Recognition of a helical surface on an Arabidopsis vesicle-fusing ATPase

A protein surface that mixes exposed leucines with polar and charged groups poses a problem of balance: a partner must cover the hydrocarbon without stripping water from groups it cannot hydrogen-bond to. Here that surface consisted of helices and adjoining loops on the vesicle-fusing ATPase of Arabidopsis, and the partner was an 81-residue helical minibinder.

Target sequence: MAGARSKADVTSPLRYDERLRILEAATEKMRKEGALDSNLNLGVIASRTVNYDRPELELLVRLAQGNALSTQLLRKRGDPTTEGLKLTIGDFTSAMVDVKPASENESSSSSP

Starting binder sequence: MSEEEERELEELAEALIELHDKAGLEDFLDGFVEEFERRMRNPEAYREYLERELGSPEEAEKAIRRFEALVRVFKEYKARQ

Structure prediction before any mutation:
């Protein structure tokens, strides 16, 4: 029994290159269509998402994409043009406020 | 529903199609639907947020109705594909 759990191999965190690969895969279509801001560096996002697992990273990308569209619709008073619709580092920063890794996730206060 | 609200929905639907046909909108649409649904898990908080962003409770409620209609249009458009 003691040897069956040598390390946290069930919950081992993803490495930087694995996180970067997930982010690149999730944004590949947008890159090909030119919908990634030229200043968006996914390596920076990967470095800021330590302890995120695959579902959390995939959710992060989806919410960043949603933030890009919802923000444009709110700011431009519903101007729905594709002009300026790009995924930016700011969209990821906003999404990180909403998506936390499970190790930092506090669903409710432990004290009343 | 008023004729004005129907016209606004038609304009949004046209914009949706144009966005889908350019720049990989499908990924933005999926994200928009998911973000909206997560925000609406606490609709009071989302109304307060929109009220601060838009400056009035009427505009916040209008934005929520527009986003609900957009989510419906997005889902119907994808089902047609």
């Amino acid at each position: 029994m003691a040897g069956a759990r040598s390390k946290a191999d069930v919950t081992s965190p993803l490495r930087y290159d694995e996180r970067l690969r997930i982010l690149e895969a999730a944004t590949e279509k947008m890159r090909k269509e030119g919908a990634l801001d030229s200043n968006l560096n996914l390596g920076v996002i990967a470095s800021r998402t330590v302890n995120y697992d695959r579902p959390e990273l995939e959710l992060l990308v989806r919410l960043a994409q949603g933030n890009a569209l919802s923000t444009q619709l709110l700011r431009k008073r519903g101007d729905p043009t594709t002009e300026g619709l790009k995924l930016t580092i700011g969209d990821f920063t906003s999404a990180m406020v909403d998506v936390k890794p499970a190790s930092e996730n506090e669903s409710s206060s432990s004290s009343p | 529903m008023s004729e004005e609200e129907e016209r606004e929905l038609e304009e949004l639907a046209e914009a949706l199609i144009e966005l889908h046909d350019k720049a990989g909108l499908e990924d933005f649409l999926d994200g928009f639907v998911e973000e909206f649904e997560r925000r609406m898990r606490n609709p009071e908080a989302y109304r307060e947020y929109l009220e601060r962003e838009l400056g009035s409770p009427e505009e916040a409620e209008k934005a929520i109705r527009r986003f609900e209609a957009l989510v419906r249009v997005f889902k119907e458009y994808k089902a047609r594909q």

All structures and changes in binding were computational predictions, unconfirmed by measurement. In the starting model, binder helix 2 lay along target residues L59 to L74, helix 1 met the target loop at P80 to T82, and helices 3 and 4 reached target L74. Each step was made on, and compared with, the best design so far, called the reference.

1. The predicted consequence of F32I was greatly weakened binding. In binder helix 2, F32 had rested against target L69, S70 and L73, whereas the isoleucine variant could not be placed reliably on the target. A shorter, β-branched side chain was probably a poor substitute for the flat ring on this patch.

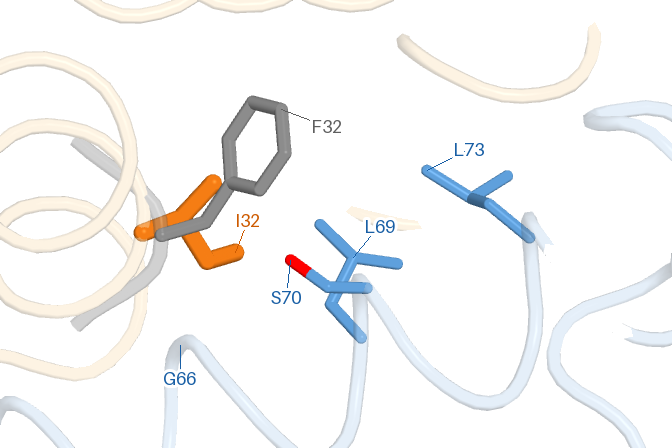
F32I beside target G66, L69, S70 and L73, with the old side chain gray, the new one orange and target residues blue. Dashes in these pictures mark polar contacts in a single prediction; a bond that most other predictions lack is treated as absent in the text.

2. As long as F32T+E35T was included, the binder was expected to fall far short of the reference. Binder T32 only grazed target G66, L69 and S70. Binder E35 had hydrogen-bonded to target S70 and the N67 backbone, while T35 bonded to the L63 backbone instead. Lost ring packing and threonine's low helix propensity were plausible causes, but the two substitutions could not be separated.

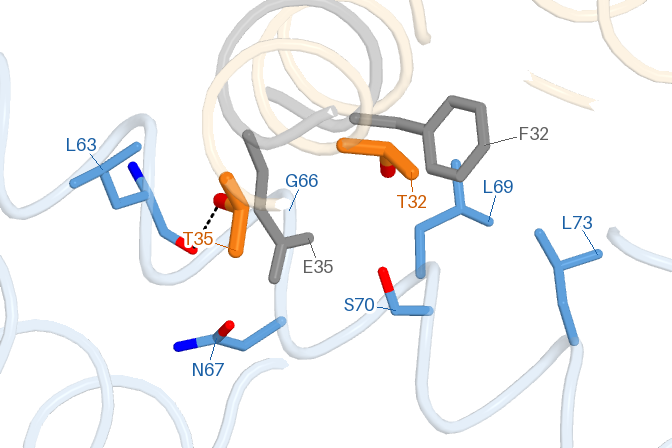
F32T+E35T with target L63, G66, N67, L69, S70 and L73.

3. Taken on its own, E18L appeared binding-neutral in the prediction. Neither glutamate nor leucine at this helix 1 position made lasting contact with the target, so the added hydrocarbon presumably had nothing to cover.

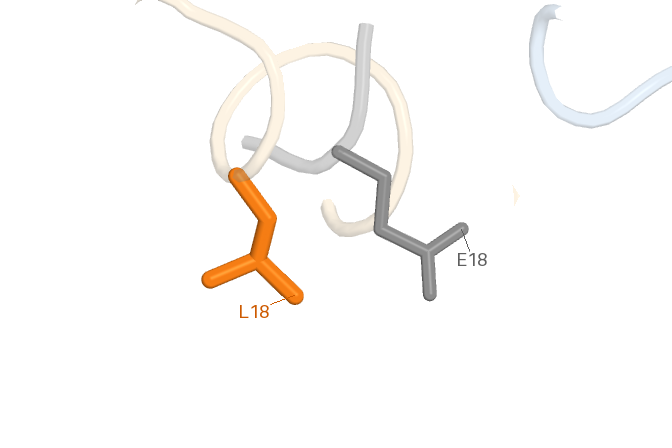
E18L, with no target residue near enough to be drawn.

4. Under G31E, predicted binding was far worse. Binder G31, in helix 2, had lightly brushed target R62 and G66, and the glutamate variant yielded no dependable arrangement of the complex. Glycine lets helices approach closely, and with the neighboring side chains unchanged there may have been too little room for glutamate.

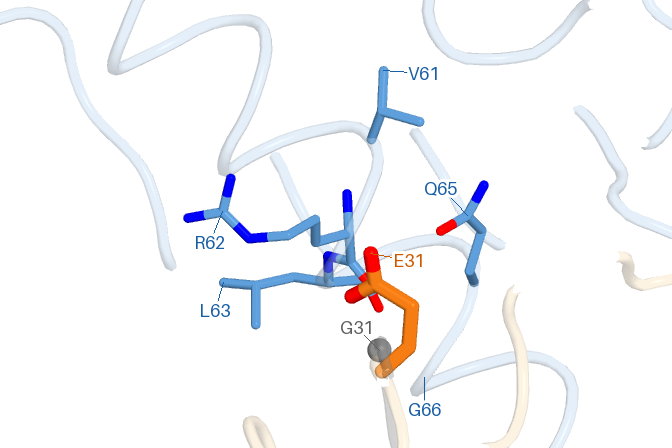
G31E, laid onto the earlier design's pose, with target V61, R62, L63, Q65 and G66.

5. The F67L variant was predicted to bind the target less well. From helix 4, binder F67 had spanned target L73 and L74, but leucine reached only L74. Binder L19 also lost its contact with target P80. The broader aromatic ring seemed better suited to covering two adjacent leucines.

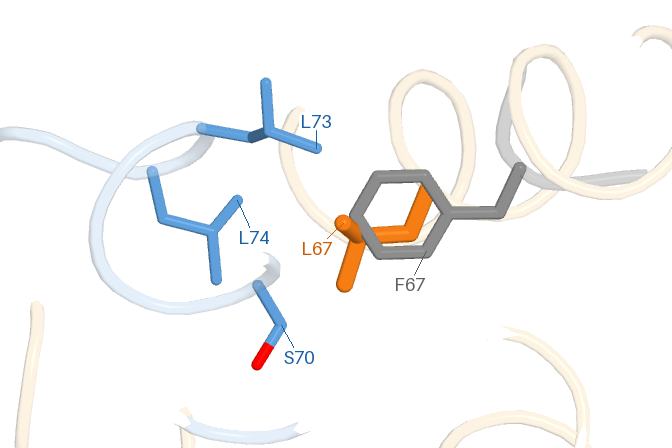
F67L with target S70, L73 and L74.

6. The modelled complex bearing F32G was likely looser than the reference complex. Glycine offered only faint contact with target G66 and L69, and binder F28 lost its packing against L69. This again pointed to the value of the ring, although the contacts did not explain why removing the side chain cost less than substituting isoleucine.

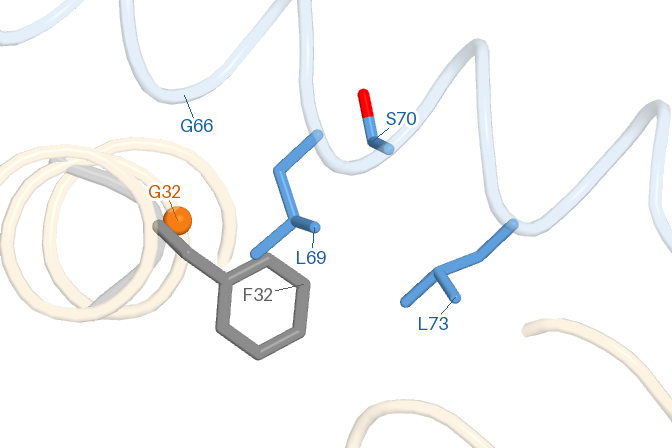
F32G with target G66, L69, S70 and L73.

7. The computed consequence of L25E was preserved binding. Binder L25, in helix 2, had only skimmed target L85. Glutamate brought a negative charge near target E33, and binder F28 lost contact with target L69. Water may have screened the repulsion at this lightly engaged position.

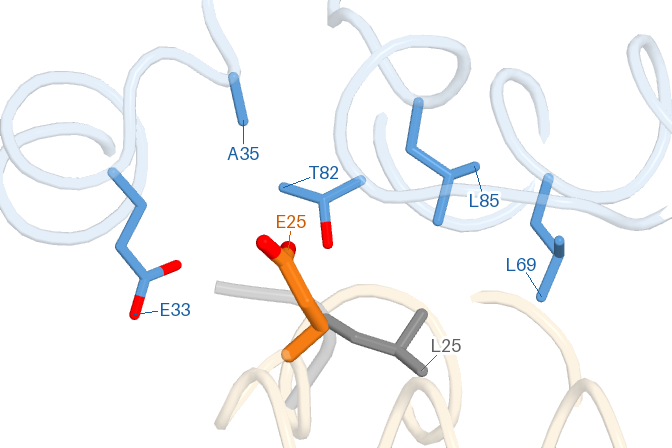
L25E with target E33, A35, L69, T82 and L85.

8. With E44A included, the binder was predicted to outbind the reference, and it became the new reference. Neither residue at this helix 3 position held a steady target contact, and the only change elsewhere was that binder L19 parted from target P80. The contacts therefore did not explain the gain.

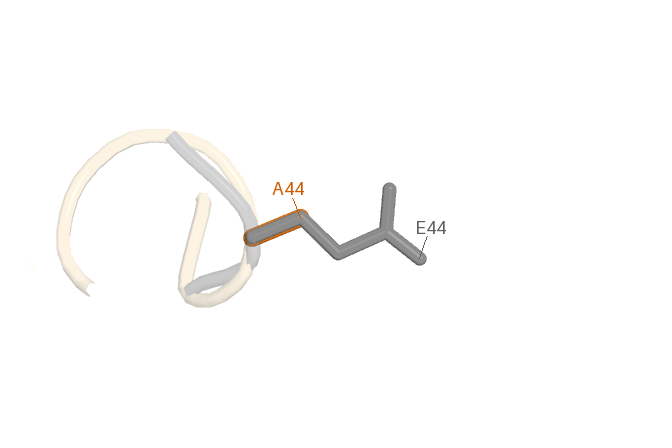
E44A, with the old binder laid onto the new pose and no target residue close enough to draw.

9. Taken as a pair, L19A+E35L appeared to favor binding in the model, and both were carried forward. Binder L35 gave up glutamate's hydrogen bonds, kept its packing on target G66 and N67, and added L63. In helix 1, A19 only grazed target P80 and T82, where leucine had packed on T82. Binder H20 now met target T82, and binder L25 met target E33. Leucine against leucine may have been worth more than hydrogen bonds that required partly dehydrating a carboxylate, but neither substitution was tested alone.

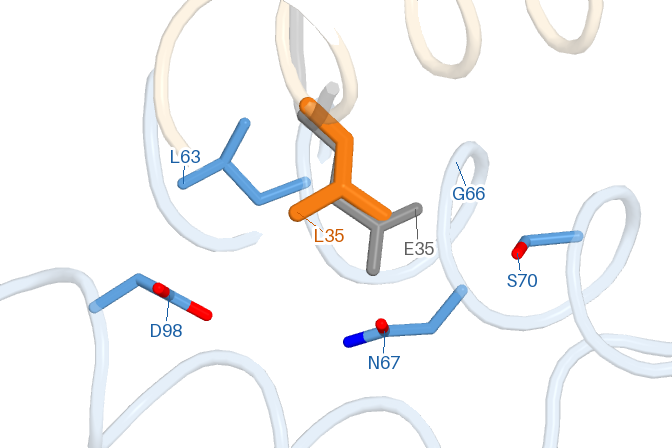
E35L with target L63, G66, N67, S70 and D98.

10. Under H20A, computed binding was better, and the substitution joined the reference. The histidine in helix 1 had leaned on target T82, which alanine scarcely reached, while binder R39 gained a hydrogen bond to target S94. A smaller residue facing the loop may have let the binder settle more favorably elsewhere.

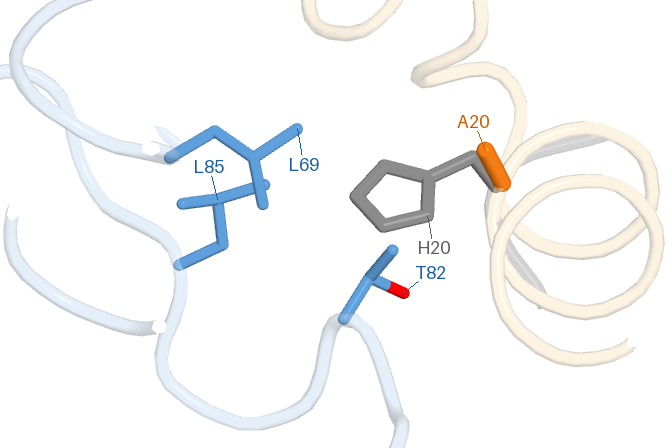
H20A with target L69, T82 and L85.

11. The F28L+G31E variant was predicted to bind about as well as the reference and was not retained. In helix 2, binder F28 had nestled among target M30, A35, Q65, A68 and L85, of which leucine kept only Q65 and L85. Binder E31 lay against target R62 and hydrogen-bonded to Q65, and binder D27 gained a salt bridge to target K29. The smaller residue at 28 may have accommodated the glutamate that was so costly in step 4, although the reference had also changed since then.

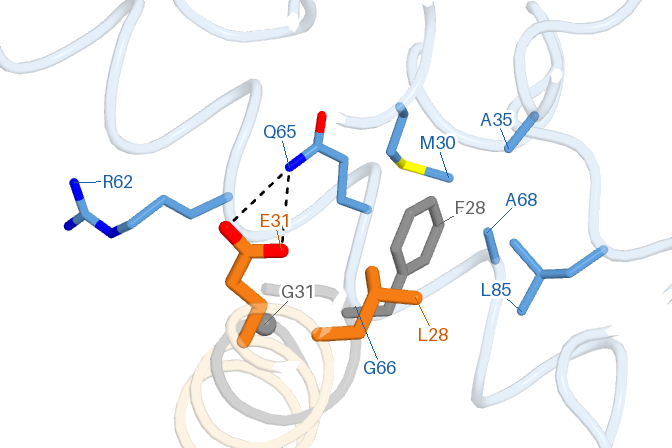
F28L+G31E with target M30, A35, R62, Q65, G66, A68 and L85.

12. As long as it carried F32W+L35A, the binder was expected to underperform the reference by a wide margin. Binder W32 kept the ring's three partners, added target G66 and hydrogen-bonded to S70. Binder A35, however, largely withdrew from target L63, G66 and N67, and binder R39 lost its bond to target S94. Either the missing leucine or the bulkier indole could have been responsible.

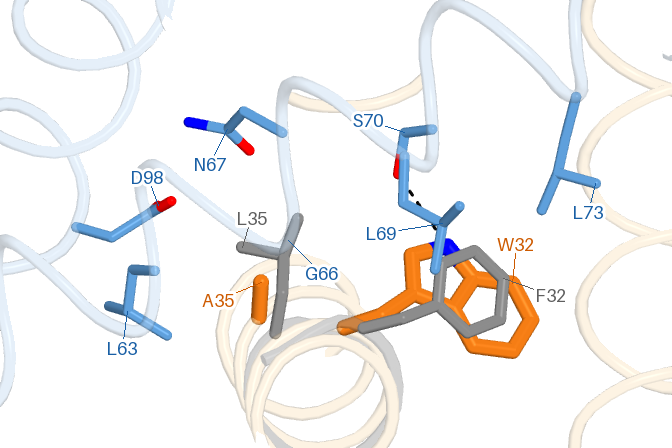
F32W+L35A with target L63, G66, N67, L69, S70, L73 and D98.

13. The predicted consequence of L12E+A15K was essentially unchanged binding. Both helix 1 positions still packed against target P80, perhaps through the methylene groups of the new side chains, and binder L16 and R66 gained contacts with target L73. This edge seemed exposed enough to tolerate charges, and the reference stood.

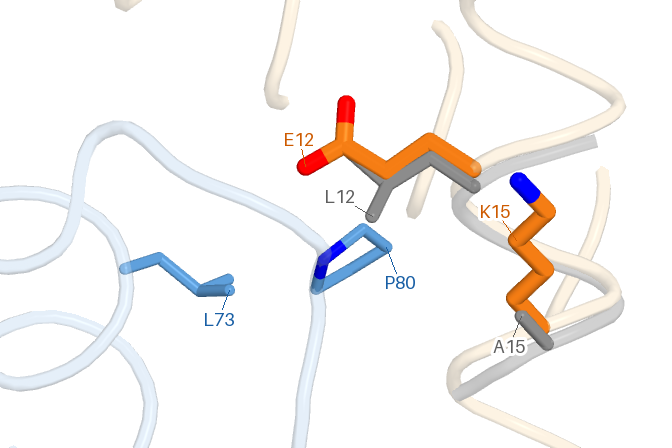
L12E+A15K with target L73 and P80.

14. The complex bearing L50Y was computed to be likely looser than the reference complex. From helix 3, tyrosine packed against target L74, which leucine had only brushed. Binder D27 gained a salt bridge to target K29, while binder R39 lost its hydrogen bond to target S94. The larger ring may have shifted the binder, but the contacts gave no clear cause.

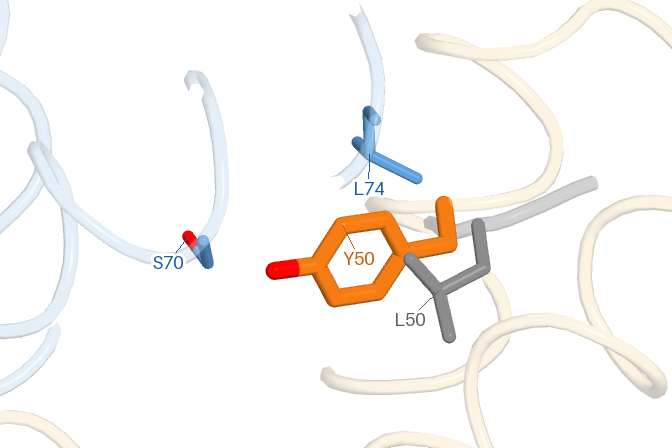
L50Y with target S70 and L74.

15. By itself, R38L appeared neutral for predicted binding. Binder R38, in helix 2, had rested on target L63 and hydrogen-bonded to the D98 backbone, whereas leucine simply packed against D98. Binder L16 gained contact with target L73, and the bond from binder R39 to target S94 disappeared. Neither hydrogen bond seemed indispensable.

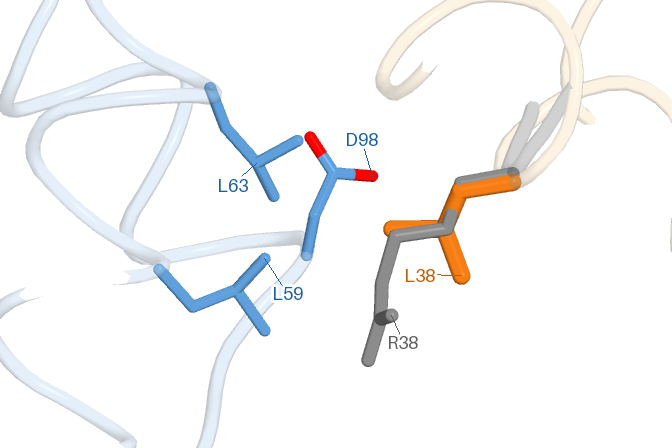
R38L with target L59, L63 and D98.

16. Under L12Y+L16F, modelled binding was about the same, and the reference was kept. Both helix 1 leucines had packed only on target P80. Binder Y12 added target L73, G78 and D79, and binder F16 added target L69, L73, T81 and T82, although binder R39 lost its bond to target S94. The wider coverage brought no evident benefit, possibly because holding a loop in place has its own cost.

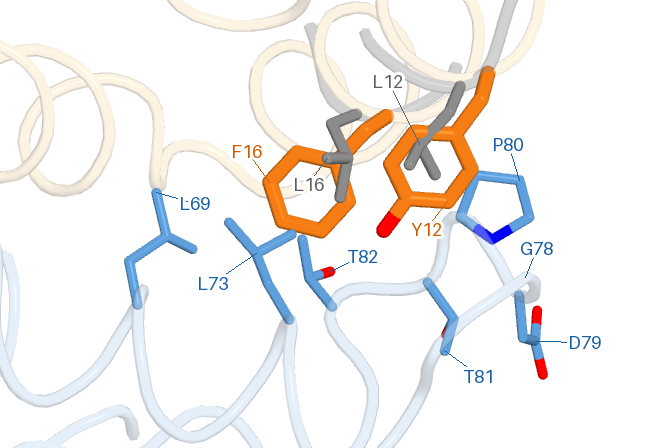
L12Y+L16F with target L69, L73, G78, D79, P80, T81 and T82.

17. The G31T variant was predicted to bind far worse. Threonine pressed against target Q65, where glycine had just brushed R62 and G66. Contacts shifted elsewhere too: binder L12 and L16 left target P80, binder A19 moved onto it, and binder L25 left target E33. A branched side chain at this close approach, with binder F28 still present, probably displaced the binder.

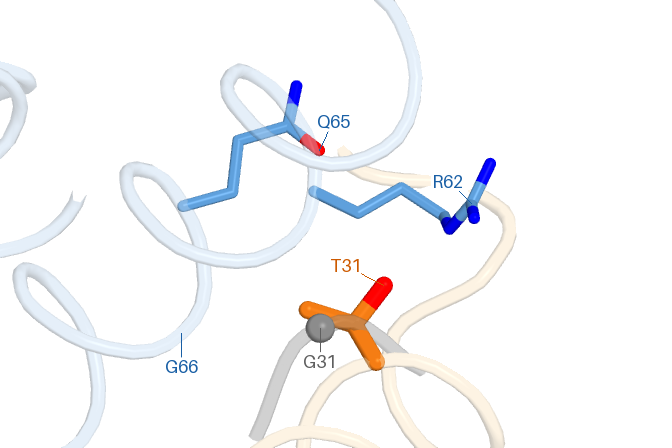
G31T with target R62, Q65 and G66.

18. The predicted complex bearing D27S was likely no tighter or looser than the reference complex. Binder D27, in helix 2, had made only glancing contact with target K29 and Q65. Serine hydrogen-bonded to Q65, but binder E26 lost its salt bridge to target K29, so the two changes may have offset each other. The substitution was not retained.

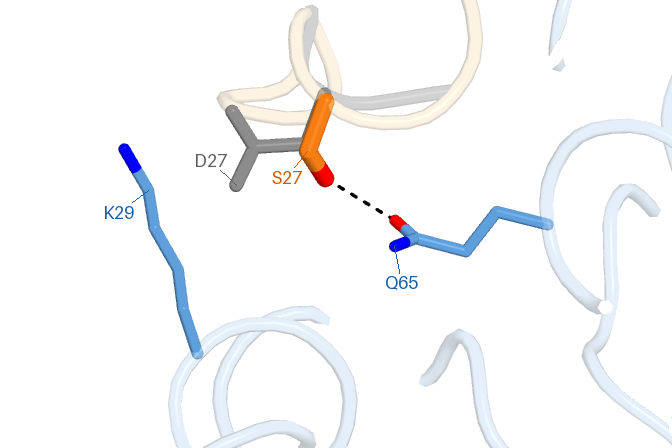
D27S with target K29 and Q65.

The best design overall was the reference established in step 10, carrying L19A+H20A+E35L+E44A. It was predicted to bind far better than the starting binder, and its interface was modelled with confidence.

Final binder sequence: MSEEEERELEELAEALIEAADKAGLEDFLDGFVELFERRMRNPAAYREYLERELGSPEEAEKAIRRFEALVRVFKEYKARQ

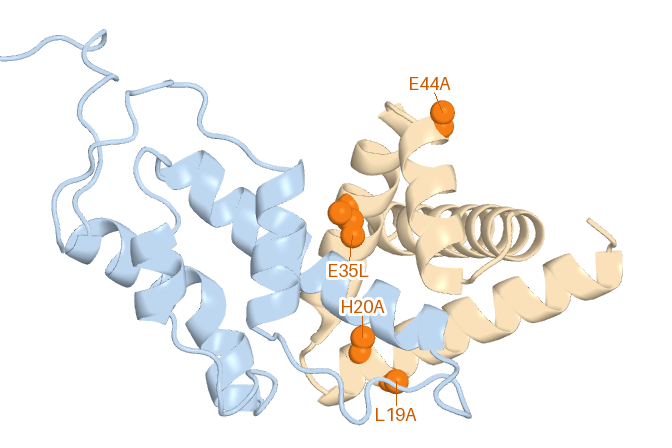
The whole final complex, with the target pale blue, the binder pale orange and side chains that differ from the start as orange spheres.

For this target, the predictions favored a largely nonpolar face on binder helix 2. That meant phenylalanine at 32 against target L69, S70 and L73, leucine at 35 against target L63, G66 and N67, and glycine at 31 alongside the broadly packed F28. From helix 4, phenylalanine at 67 covered target L73 and L74. Around this core, binder E26, E34 and R39 formed salt bridges with target K29, R62 and D98, respectively, though none of the three was itself substituted. Alanine was favored at binder positions 20 and 44, and A19 and L35 were favored as a pair.

The changes to avoid, according to the predictions, were smaller residues in place of binder F32 or F67, tyrosine at 50, the combination F32W+L35A, and glutamate or threonine at 31 while F28 remained. Charges or larger rings facing the target's P80 loop were tolerated, but brought no predicted gain in binding.